Engineer: The binder, an antibody Fv, covers a mostly helical surface on a caspase b-like protein from Engraulis encrasicolus, possibly just one domain of it.

The target sequence is: MEQTVDPDLKEVLRKTLDDLDERAFKSFKRDLRDQKKIPWSQLETADRDDTVDLMVQVYTSEAGDVMLSILLKIGQNQLAHDLNRNLISDQESQHLAIGEG

The starting design is: VH: DVQLQESGPSLVKPSQTLSLTCSVTGDSFKAVVWSWIRKFPGNRLEYMGYVLYEDDIAYNPSLKSRISITRDTSKNQYYLDLNSVTTEDTATYYCANRTFQYWGQGTLVTVSA VL: DIVLTQSPATLSVTPGNSVSLSCRASQSVGSRLHWYQQKSHESPRLLIKAASTRLSGIPSRFSGSGSGTDFTLSINSVETEDFGMYFCQQRDVDGTTFGGGTKLEIK

Folding the sequences together gives this model.
């Protein structure tokens, strides 16, 4: 059946947000609010881990595309490039718990 | 959800440039990496390339001397230009998003004199 | 480029029977192998992503398996709406490629 959350996806998204300074992170959260899927009351006080958790909960496997969209909108082109490459190399909706290792 | 629709001429003469537009409607924030794919007579699919932004573009090496994929985010559109076409470029052209979950309907482009 | 070889090229089946379609990669792609169905006059439809993850809305009779170089799409109890072309696809930072396709047709 369907899977809940891909741990690799969360880790990729978290590392991307870690590279935003505080001003850019606030801009990111405001644009995320503007999508009207996550209440500002939850986003306003969310740190980077909280924000990734909320995005994956709401957008599921499409959280990566939403992050790419916002990063480009706020002018974070290098981070968007890096995220895109990481999403291509990761199995963003695949769990390989068995046989990994 | 996201809808993609290809548009452009259905007939192009050899040596000309094939130019197509992909228009994105719906939840367009989900379609930020835009790919072009074509299907030849005989059912072979060929990935042509993608664009994320000006500095994040990748093209199929067999096409990279002739292809340009660009976008206009204010219009939610992205574009394919294929230069110096021959009859071997006759195909159905599709646009798709990063995860290939959303595809356009496809547009047949015939290259003939 | 990574070459994906699909076999058989054509598979004739009576509805109700089960089939397996093969995709073999020229080098390891891990689990980054995806399966598409394309019926006449339609766009390709993503069925299975990342070797084994079925997309929402895809009937449970479709399943995918494999990793590395050898992958299988299984269709249990083929129904008449299942006839058409099936393609595998790999995605990599160095390029995306499709297999040559398997045509599933009524016997």
């Amino acid at each position: 059946m369907e899977q809940t959350v891909d741990p690799d996806l969360k880790e990729v998204l978290r590392k991307t947000l870690d590279d935003l300074d505080e001003r850019a992170f606030k801009s990111f959260k405001r644009d995320l609010r503007d999508q009207k899927k996550i209440p500002w009351s939850q986003l306003e006080t969310a740190d980077r881990d909280d924000t990734v958790d909320l995005m994956v909960q709401v957008y599921t496997s499409e959280a990566g595309d939403v992050m790419l969209s916002i990063l480009l909108k706020i002018g974070q082109n290098q981070l968007a490039h890096d995220l895109n490459r990481n999403l291509i190399s990761d199995q963003e909706s695949q769990h390989l718990a068995i046989g990994e290792g | 959800d996201v809808q993609l629709q290809e548009s452009g001429p259905s007939l192009v003469k050899p040596s000309q440039t094939l130019s197509l537009t992909c228009s994105v409607t719906g939840d367009s924030f989900k379609a930020v990496v835009w790919s072009w794919i074509r299907k030849f007579p005989g059912n072979r699919l060929e990935y042509m390339g993608y664009v994320l932004y000006e500095d994040d573009i990748a093209y199929n090496p067999s096409l990279k001397s002739r292809i340009s994929i660009t976008r206009d985010t204010s219009k939610n559109q992205y574009y394919l230009d294929l230069n110096s076409v021959t009859t071997e470029d006759t195909a159905t052209y599709y646009c798709a998003n990063r995860t290939f979950q959303y595809w356009g309907q496809g547009t047949l482009v015939t290259v003939s004199a | 480029d990574i070459v994906l070889t699909q076999s058989p090229a054509t598979l004739s089946v009576t509805p109700g029977n089960s089939v397996s379609l093969s995709c073999r990669a020229s080098q390891s792609v891990g689990s980054r192998l995806h399966w598409y169905q394309q019926k006449s006059h339609e766009s390709p439809r993503l069925l299975i992503k990342a070797a084994s993850t079925r997309l929402s809305g895809i009937p449970s009779r479709f399943s995918g398996s494999g990793s590395g170089t050898d992958f299988t799409l299984s269709i249990n109890s083929v129904e008449t709406e299942d006839f058409g072309m099936y393609f595998c696809q790999q995605r990599d930072v160095d390029g995306t490629t499709f297999g040559g396709g398997t045509k599933l047709e009524i016997k």

Analyst: That surface mixes charged, polar and nonpolar side chains. Every structure and outcome here is computed, and none is measured. Numbering runs sequentially along each chain, with binder residues marked heavy or light. The template is the best design so far.

Engineer: Light R32 in CDR-L1 grazes target I88, S89, D90 and Q91. Is R32Q likely to make the binder stickier?

Analyst: No, likely unchanged. Glutamine only brushes target D90, the binder shifts, and heavy R98 loses its salt bridge to target E92. Neither that bridge nor the light-chain charge seems essential.

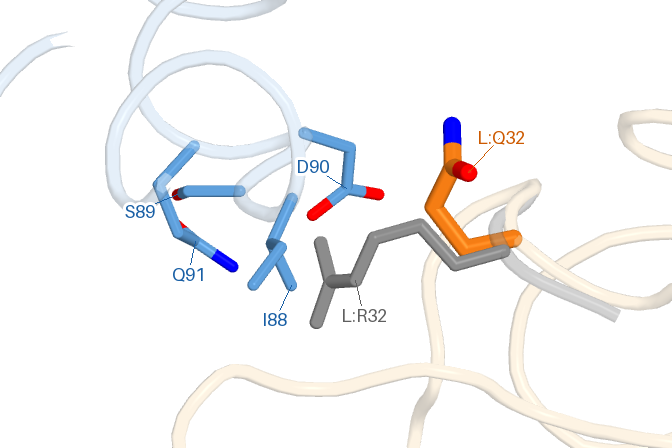
Light R32Q near target I88, S89, D90 and Q91, with the old side chain gray, the new one orange and target residues blue. Only one of the repeated predictions is pictured each time, with dashes for its possible hydrogen bonds; the text goes by what most predictions agree on, which may be fewer bonds.

Engineer: Heavy I57 in CDR-H2 has no lasting contact with the target. Is predicted binding worse or better with I57T?

Analyst: Better, so this becomes the template. Threonine makes no lasting contact either, while the binder repositions and heavy V32 leaves target S69. The contacts don't explain the gain.

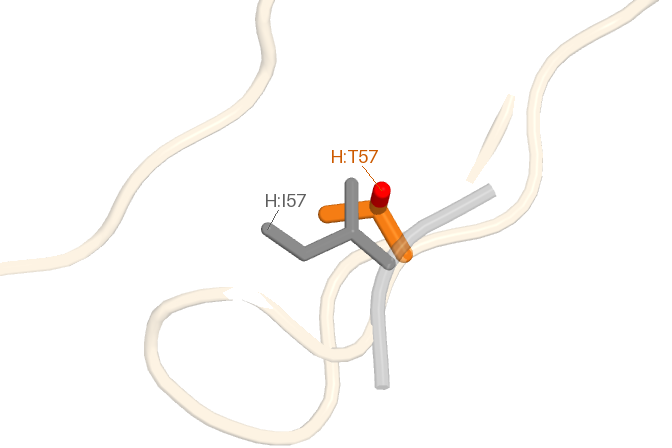
Heavy I57T, with no target residue close enough to draw.

Engineer: Heavy F29 in CDR-H1 rests against target Q35 and V66. What does F29E do to predicted binding strength?

Analyst: Essentially nothing. The binder moves, and glutamate just skims target Q35, D65 and S69. The aromatic ring appears dispensable.

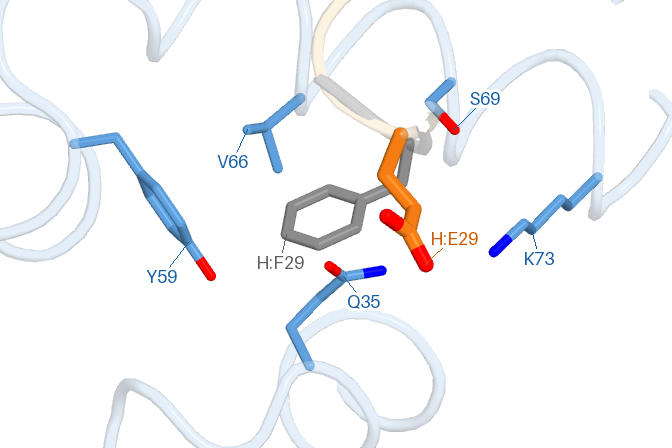
Heavy F29E among target Q35, Y59, V66, S69 and K73.

Engineer: Take heavy F29E/K30L/Q101D. Alongside F29's contacts, K30 lies against target E62 and forms a salt bridge with it, while Q101 in CDR-H3 has no regular partner. Is this predicted to bind worse than the template?

Analyst: No, about the same. Heavy E29 hydrogen-bonds to target Q35 and pairs with K73. Heavy L30 still touches target E62, without the bridge, and D101 engages nothing. Heavy Y102 loses its hydrogen bond to target E62, so gains and losses may cancel.

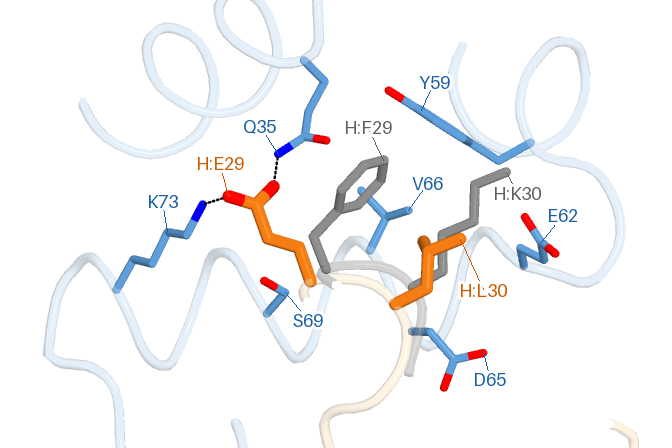
Heavy F29E/K30L with target Q35, E62, V66 and K73.

Engineer: Heavy D55 in CDR-H2 holds no target residue. Is D55E expected to be better, worse or the same?

Analyst: The same. Heavy V32 returns to target S69, but the longer acid still finds no partner, which probably explains its neutrality.

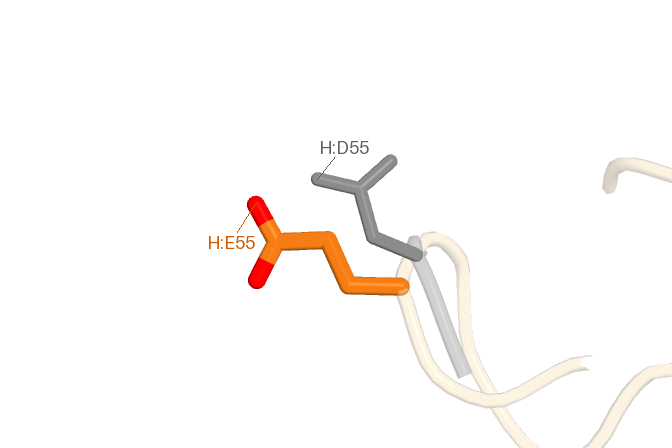
Heavy D55E, with no target residue within drawing range.

Engineer: Heavy K30 pairs with target E62, heavy L52 sits against target A80 and N84, and heavy D56 touches and hydrogen-bonds to target H81. Is K30T/L52T/D56T likely to be stickier?

Analyst: No, likely far less sticky. No reliable bound arrangement emerges, so new contacts can't be read. Short, branched threonines may fail to cover the same surface, but no single replacement can be blamed.

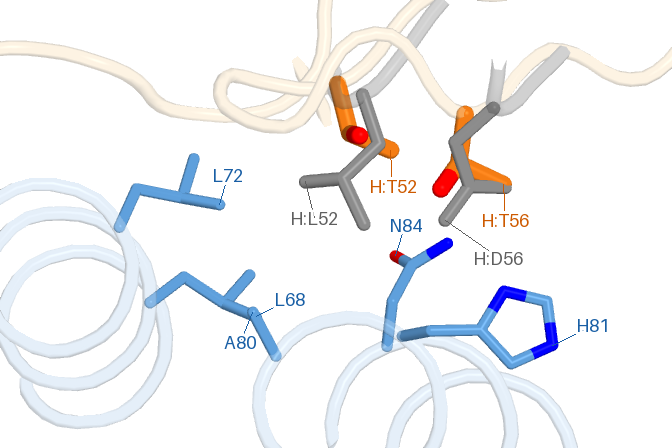
Heavy L52T/D56T laid onto the template's pose, near target L72, A80, H81 and N84.

Engineer: Heavy Y53 lies against target L72 and N77, hydrogen-bonding to the latter. Heavy W34 and Q101 have no stable target contacts. Is modelled binding worse or better with W34I/Y53S/Q101D?

Analyst: Better, and all three join I57T in the template. Heavy S53 only grazes target L72, while I34 and D101 remain unengaged. As the binder resettles, heavy V32 regains target S69 and heavy Y102 loses its bond to target E62. Smaller side chains might ease the fit, but the credit belongs to the set.

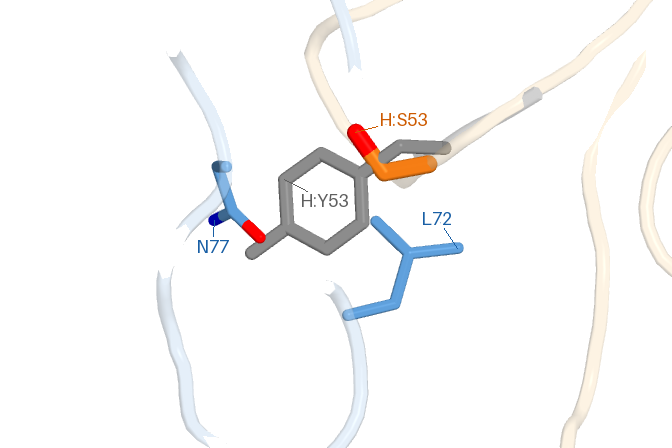
Heavy Y53S beside target L72 and N77.

Engineer: Heavy Y50 hydrogen-bonds to target N84, and heavy D56 to target H81. Heavy R98 in CDR-H3 forms a salt bridge with target D65 and leans on L87. How does Y50N/D56S/R98N affect predicted strength?

Analyst: It falls sharply. Heavy N50 loses its partner, S56 keeps target H81, and N98 offers target D65 only a hydrogen bond. The binder shifts, parting heavy F29 from target Y59 and heavy K30 from close contact with target E62, though light D94 pairs with target R85. Losing arginine's charge and reach is a plausible cause, not isolated here.

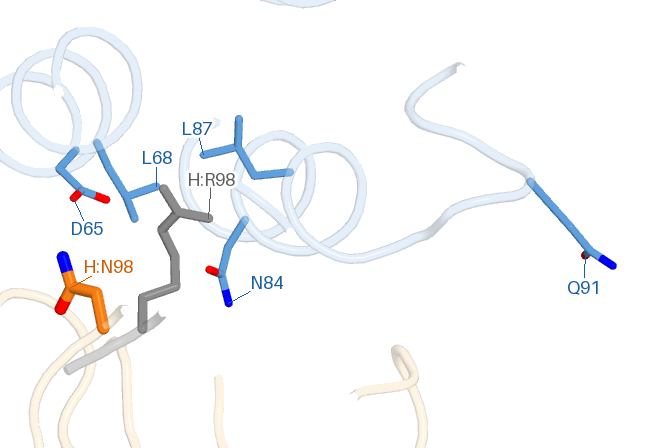
Heavy R98N near target D65, L68, N84, L87 and Q91.

Engineer: With heavy R98 spanning target D65 and L87, is R98I alone predicted to bind worse than the template?

Analyst: Yes, far worse, with no dependable placement on the target. Arginine presumably does double duty, its positive tip meeting the aspartate and its long stem the leucine. Isoleucine is shorter and uncharged.

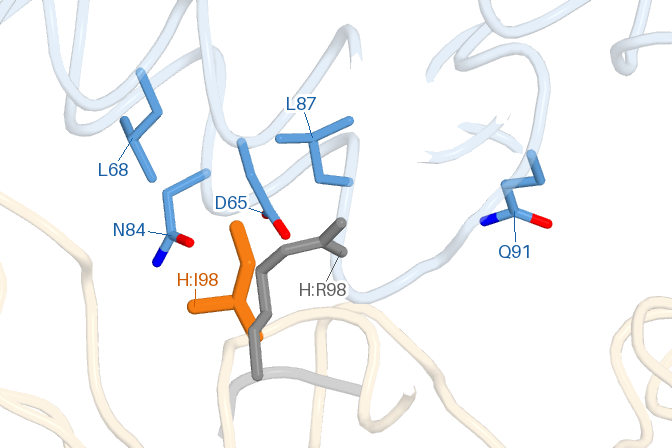
Heavy R98I near target D65, L68, N84, L87 and Q91.

Engineer: Heavy D56 both touches and hydrogen-bonds to target H81. Should we expect D56A to be better, worse or the same?

Analyst: The same. Alanine stays against target H81, and heavy F29 picks up target D65. The hydrogen bond apparently adds little, perhaps because water can replace it.

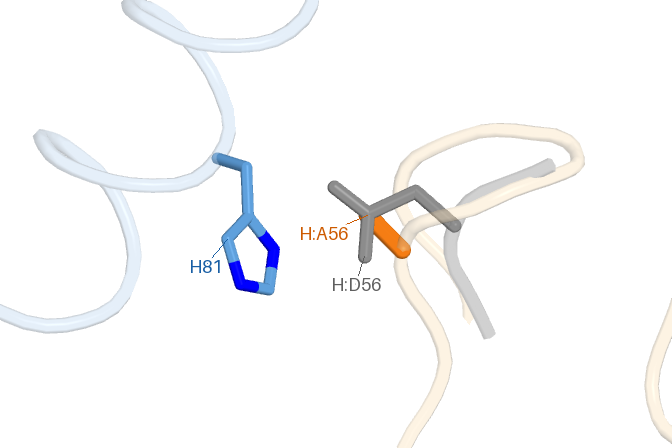
Heavy D56A beside target H81.

Engineer: Light S31 in CDR-L1 skims target E92, S93 and L96. Is S31H likely to be stickier?

Analyst: No, likely unchanged. Histidine merely brushes target E92, so its ring seems to find nothing to grip.

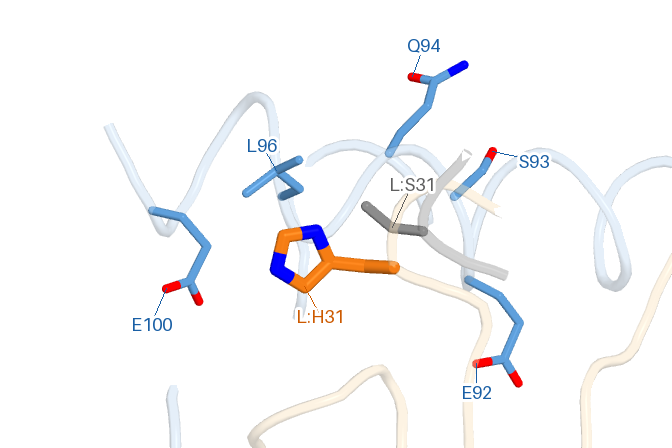
Light S31H near target E92, S93, Q94 and L96.

Engineer: In this template, heavy F29 rests against target Y59 and V66. Is predicted binding worse or better with F29E here?

Analyst: Neither. Glutamate lies against target Q35 and V66. Heavy D27 gains a salt bridge to target K37 and heavy Y102 bonds to target E62, but heavy D101 comes near that same acid. Repulsion may offset the gains, and again the ring looks optional.

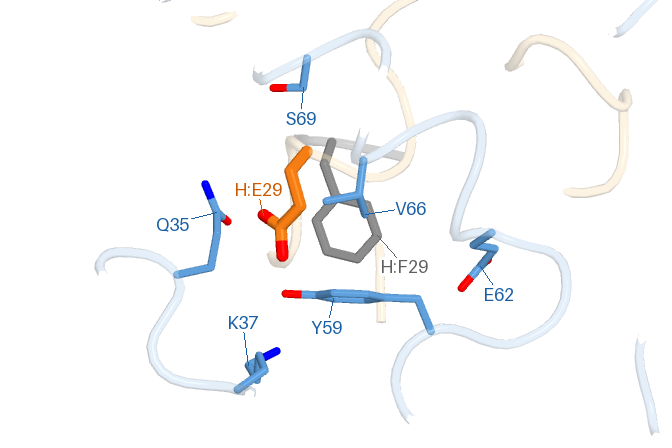
Heavy F29E among target Q35, K37, Y59, E62 and V66.

Engineer: Heavy D56 holds target H81, heavy R98 holds target D65 and L87, and light S31 grazes the stretch around target E92. What is the computed effect of heavy D56Q/R98L with light S31V?

Analyst: Binding weakens greatly, and no trustworthy complex emerges. Given R98I, I suspect the missing arginine, since leucine cannot pair with target D65 either. The other replacements may contribute.

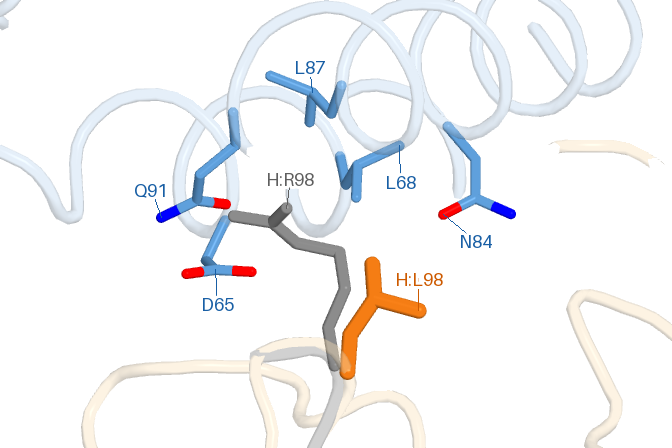
Heavy R98L laid onto the template's pose, near target D65, L68, N84 and L87.

Engineer: Heavy Y50 in CDR-H2 hydrogen-bonds to target N84. Is Y50T predicted to bind worse than the template?

Analyst: No, about the same. Threonine loses the contact, and heavy L52 trades target N84 for H81. Heavy F29 gains target D65, and light D94 forms a salt bridge with target R85, possibly compensating. This further points to R98N in the Y50N/D56S/R98N round.

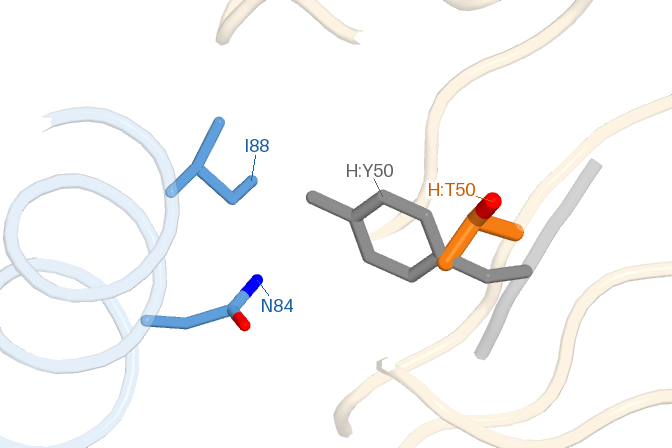
Heavy Y50T near target N84 and I88.

Engineer: Heavy S53 only just reaches target L72. Is S53R expected to be better, worse or the same?

Analyst: The same. Arginine lies along target L72 and N77, but heavy V32 loses target L68 and heavy L52 loses target N84. Bulk here seems to trade one contact for another.

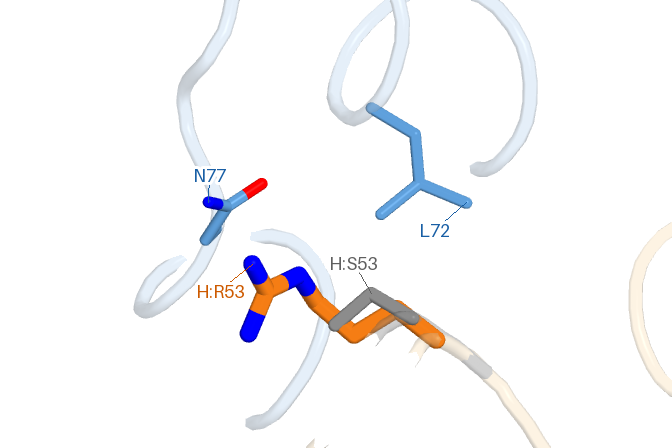
Heavy S53R beside target L72 and N77.

Engineer: Heavy F29 meets target Y59 and V66, heavy D56 meets target H81, and light V93 in CDR-L3 sits against target R85 and I88. Is heavy F29M/D56S with light V93W likely to be stickier?

Analyst: No, likely less sticky. Yet heavy M29 reaches target Q35, V66, S69 and I70, heavy S56 keeps its hydrogen bond, and light W93 adds target H81 to valine's partners. Those contacts don't explain the loss. Tryptophan may crowd the site, but it is never tried alone.

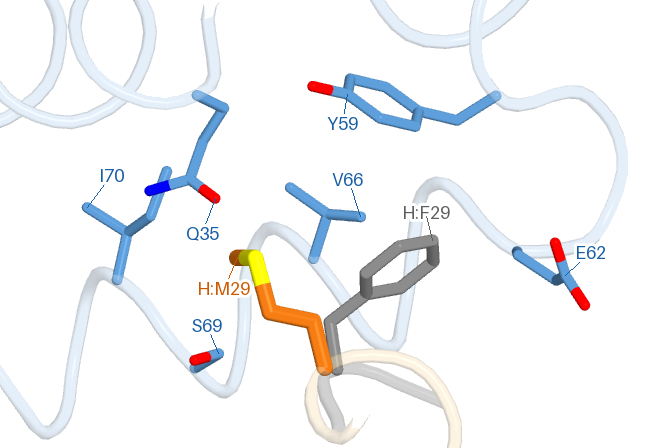
Heavy F29M among target Q35, Y59, V66, S69 and I70.

Engineer: Light S31 makes glancing contact with target E92, S93 and L96. Is modelled binding worse or better with S31T?

Analyst: Neither. Threonine has no lasting contact, which suggests, as histidine did, that this position contributes little.

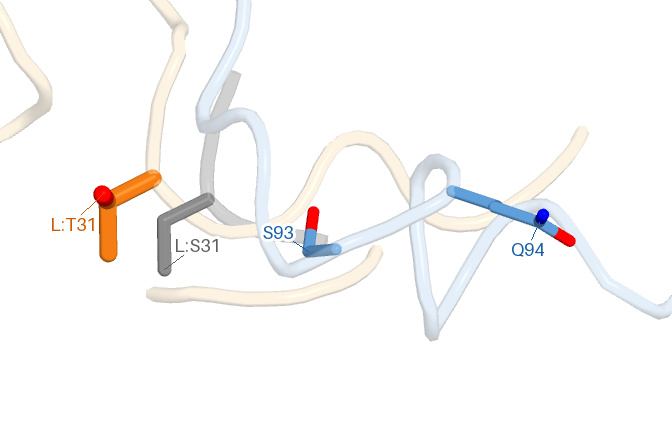
Light S31T near target S93 and Q94.

Engineer: Heavy K30 in CDR-H1 lies against target E62 and forms a salt bridge with it. What does K30L alone do to predicted strength?

Analyst: It increases, making this the template. The binder shifts, leucine nestles against target E62 and D65, and heavy F29 also reaches D65. An exposed salt bridge may be worth less than snug contact with those acids' carbon stems. The same replacement brought no gain alongside F29E/Q101D on an earlier template, so context appears to matter.

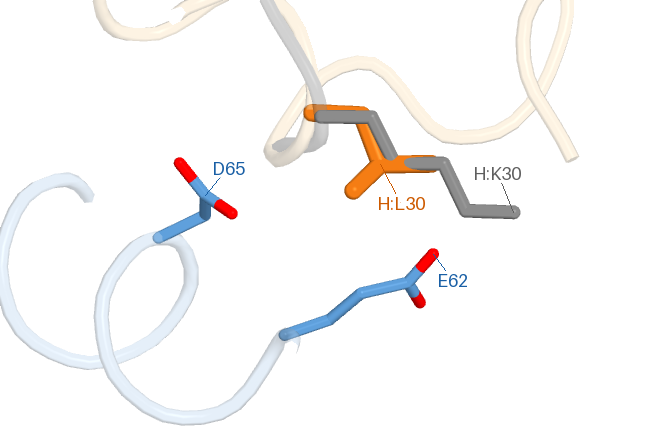
Heavy K30L beside target E62 and D65.

Engineer: Which design comes out best overall?

Analyst: The one carrying heavy K30L/W34I/Y53S/I57T/Q101D, with the light chain unchanged. It is predicted to bind far better than the start, with a confidently modelled interface.

Its sequence is: VH: DVQLQESGPSLVKPSQTLSLTCSVTGDSFLAVVISWIRKFPGNRLEYMGYVLSEDDTAYNPSLKSRISITRDTSKNQYYLDLNSVTTEDTATYYCANRTFDYWGQGTLVTVSA VL: DIVLTQSPATLSVTPGNSVSLSCRASQSVGSRLHWYQQKSHESPRLLIKAASTRLSGIPSRFSGSGSGTDFTLSINSVETEDFGMYFCQQRDVDGTTFGGGTKLEIK

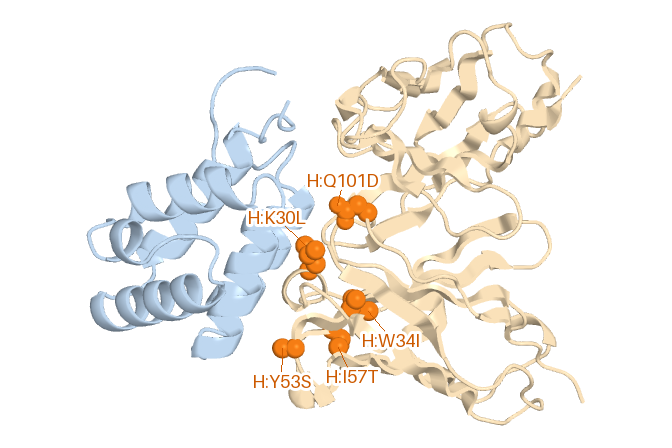
The whole final complex, with the target pale blue, the binder pale orange and side chains that differ from the start as orange spheres.

Engineer: So what does this target want from a binder?

Analyst: Above all, the predictions favor arginine at heavy 98, long and positive, pairing with target D65 and lying against L87. Nonpolar side chains cover the helices around it. Heavy F29 meets target Y59, D65 and V66, heavy L30 meets E62 and D65, heavy V32 meets D65, L68 and S69, and heavy L52 meets L72, A80 and N84. Light V93 covers target R85 and I88, and light R32 lies along target S89 and Q91.

The predictions also favor threonine at heavy 57, and heavy I34, S53 and D101 as a set, though these make little or no direct contact. The hydrogen bonds from heavy Y50 to target N84 and heavy D56 to target H81 each look expendable, and heavy 29 and light 31 and 32 tolerate change.

They argue against a shorter, neutral residue at heavy 98, against threonines at heavy 30, 52 and 56 together, and against combining heavy F29M/D56S with light V93W. Extra bulk and extra contacts do not by themselves improve predicted binding.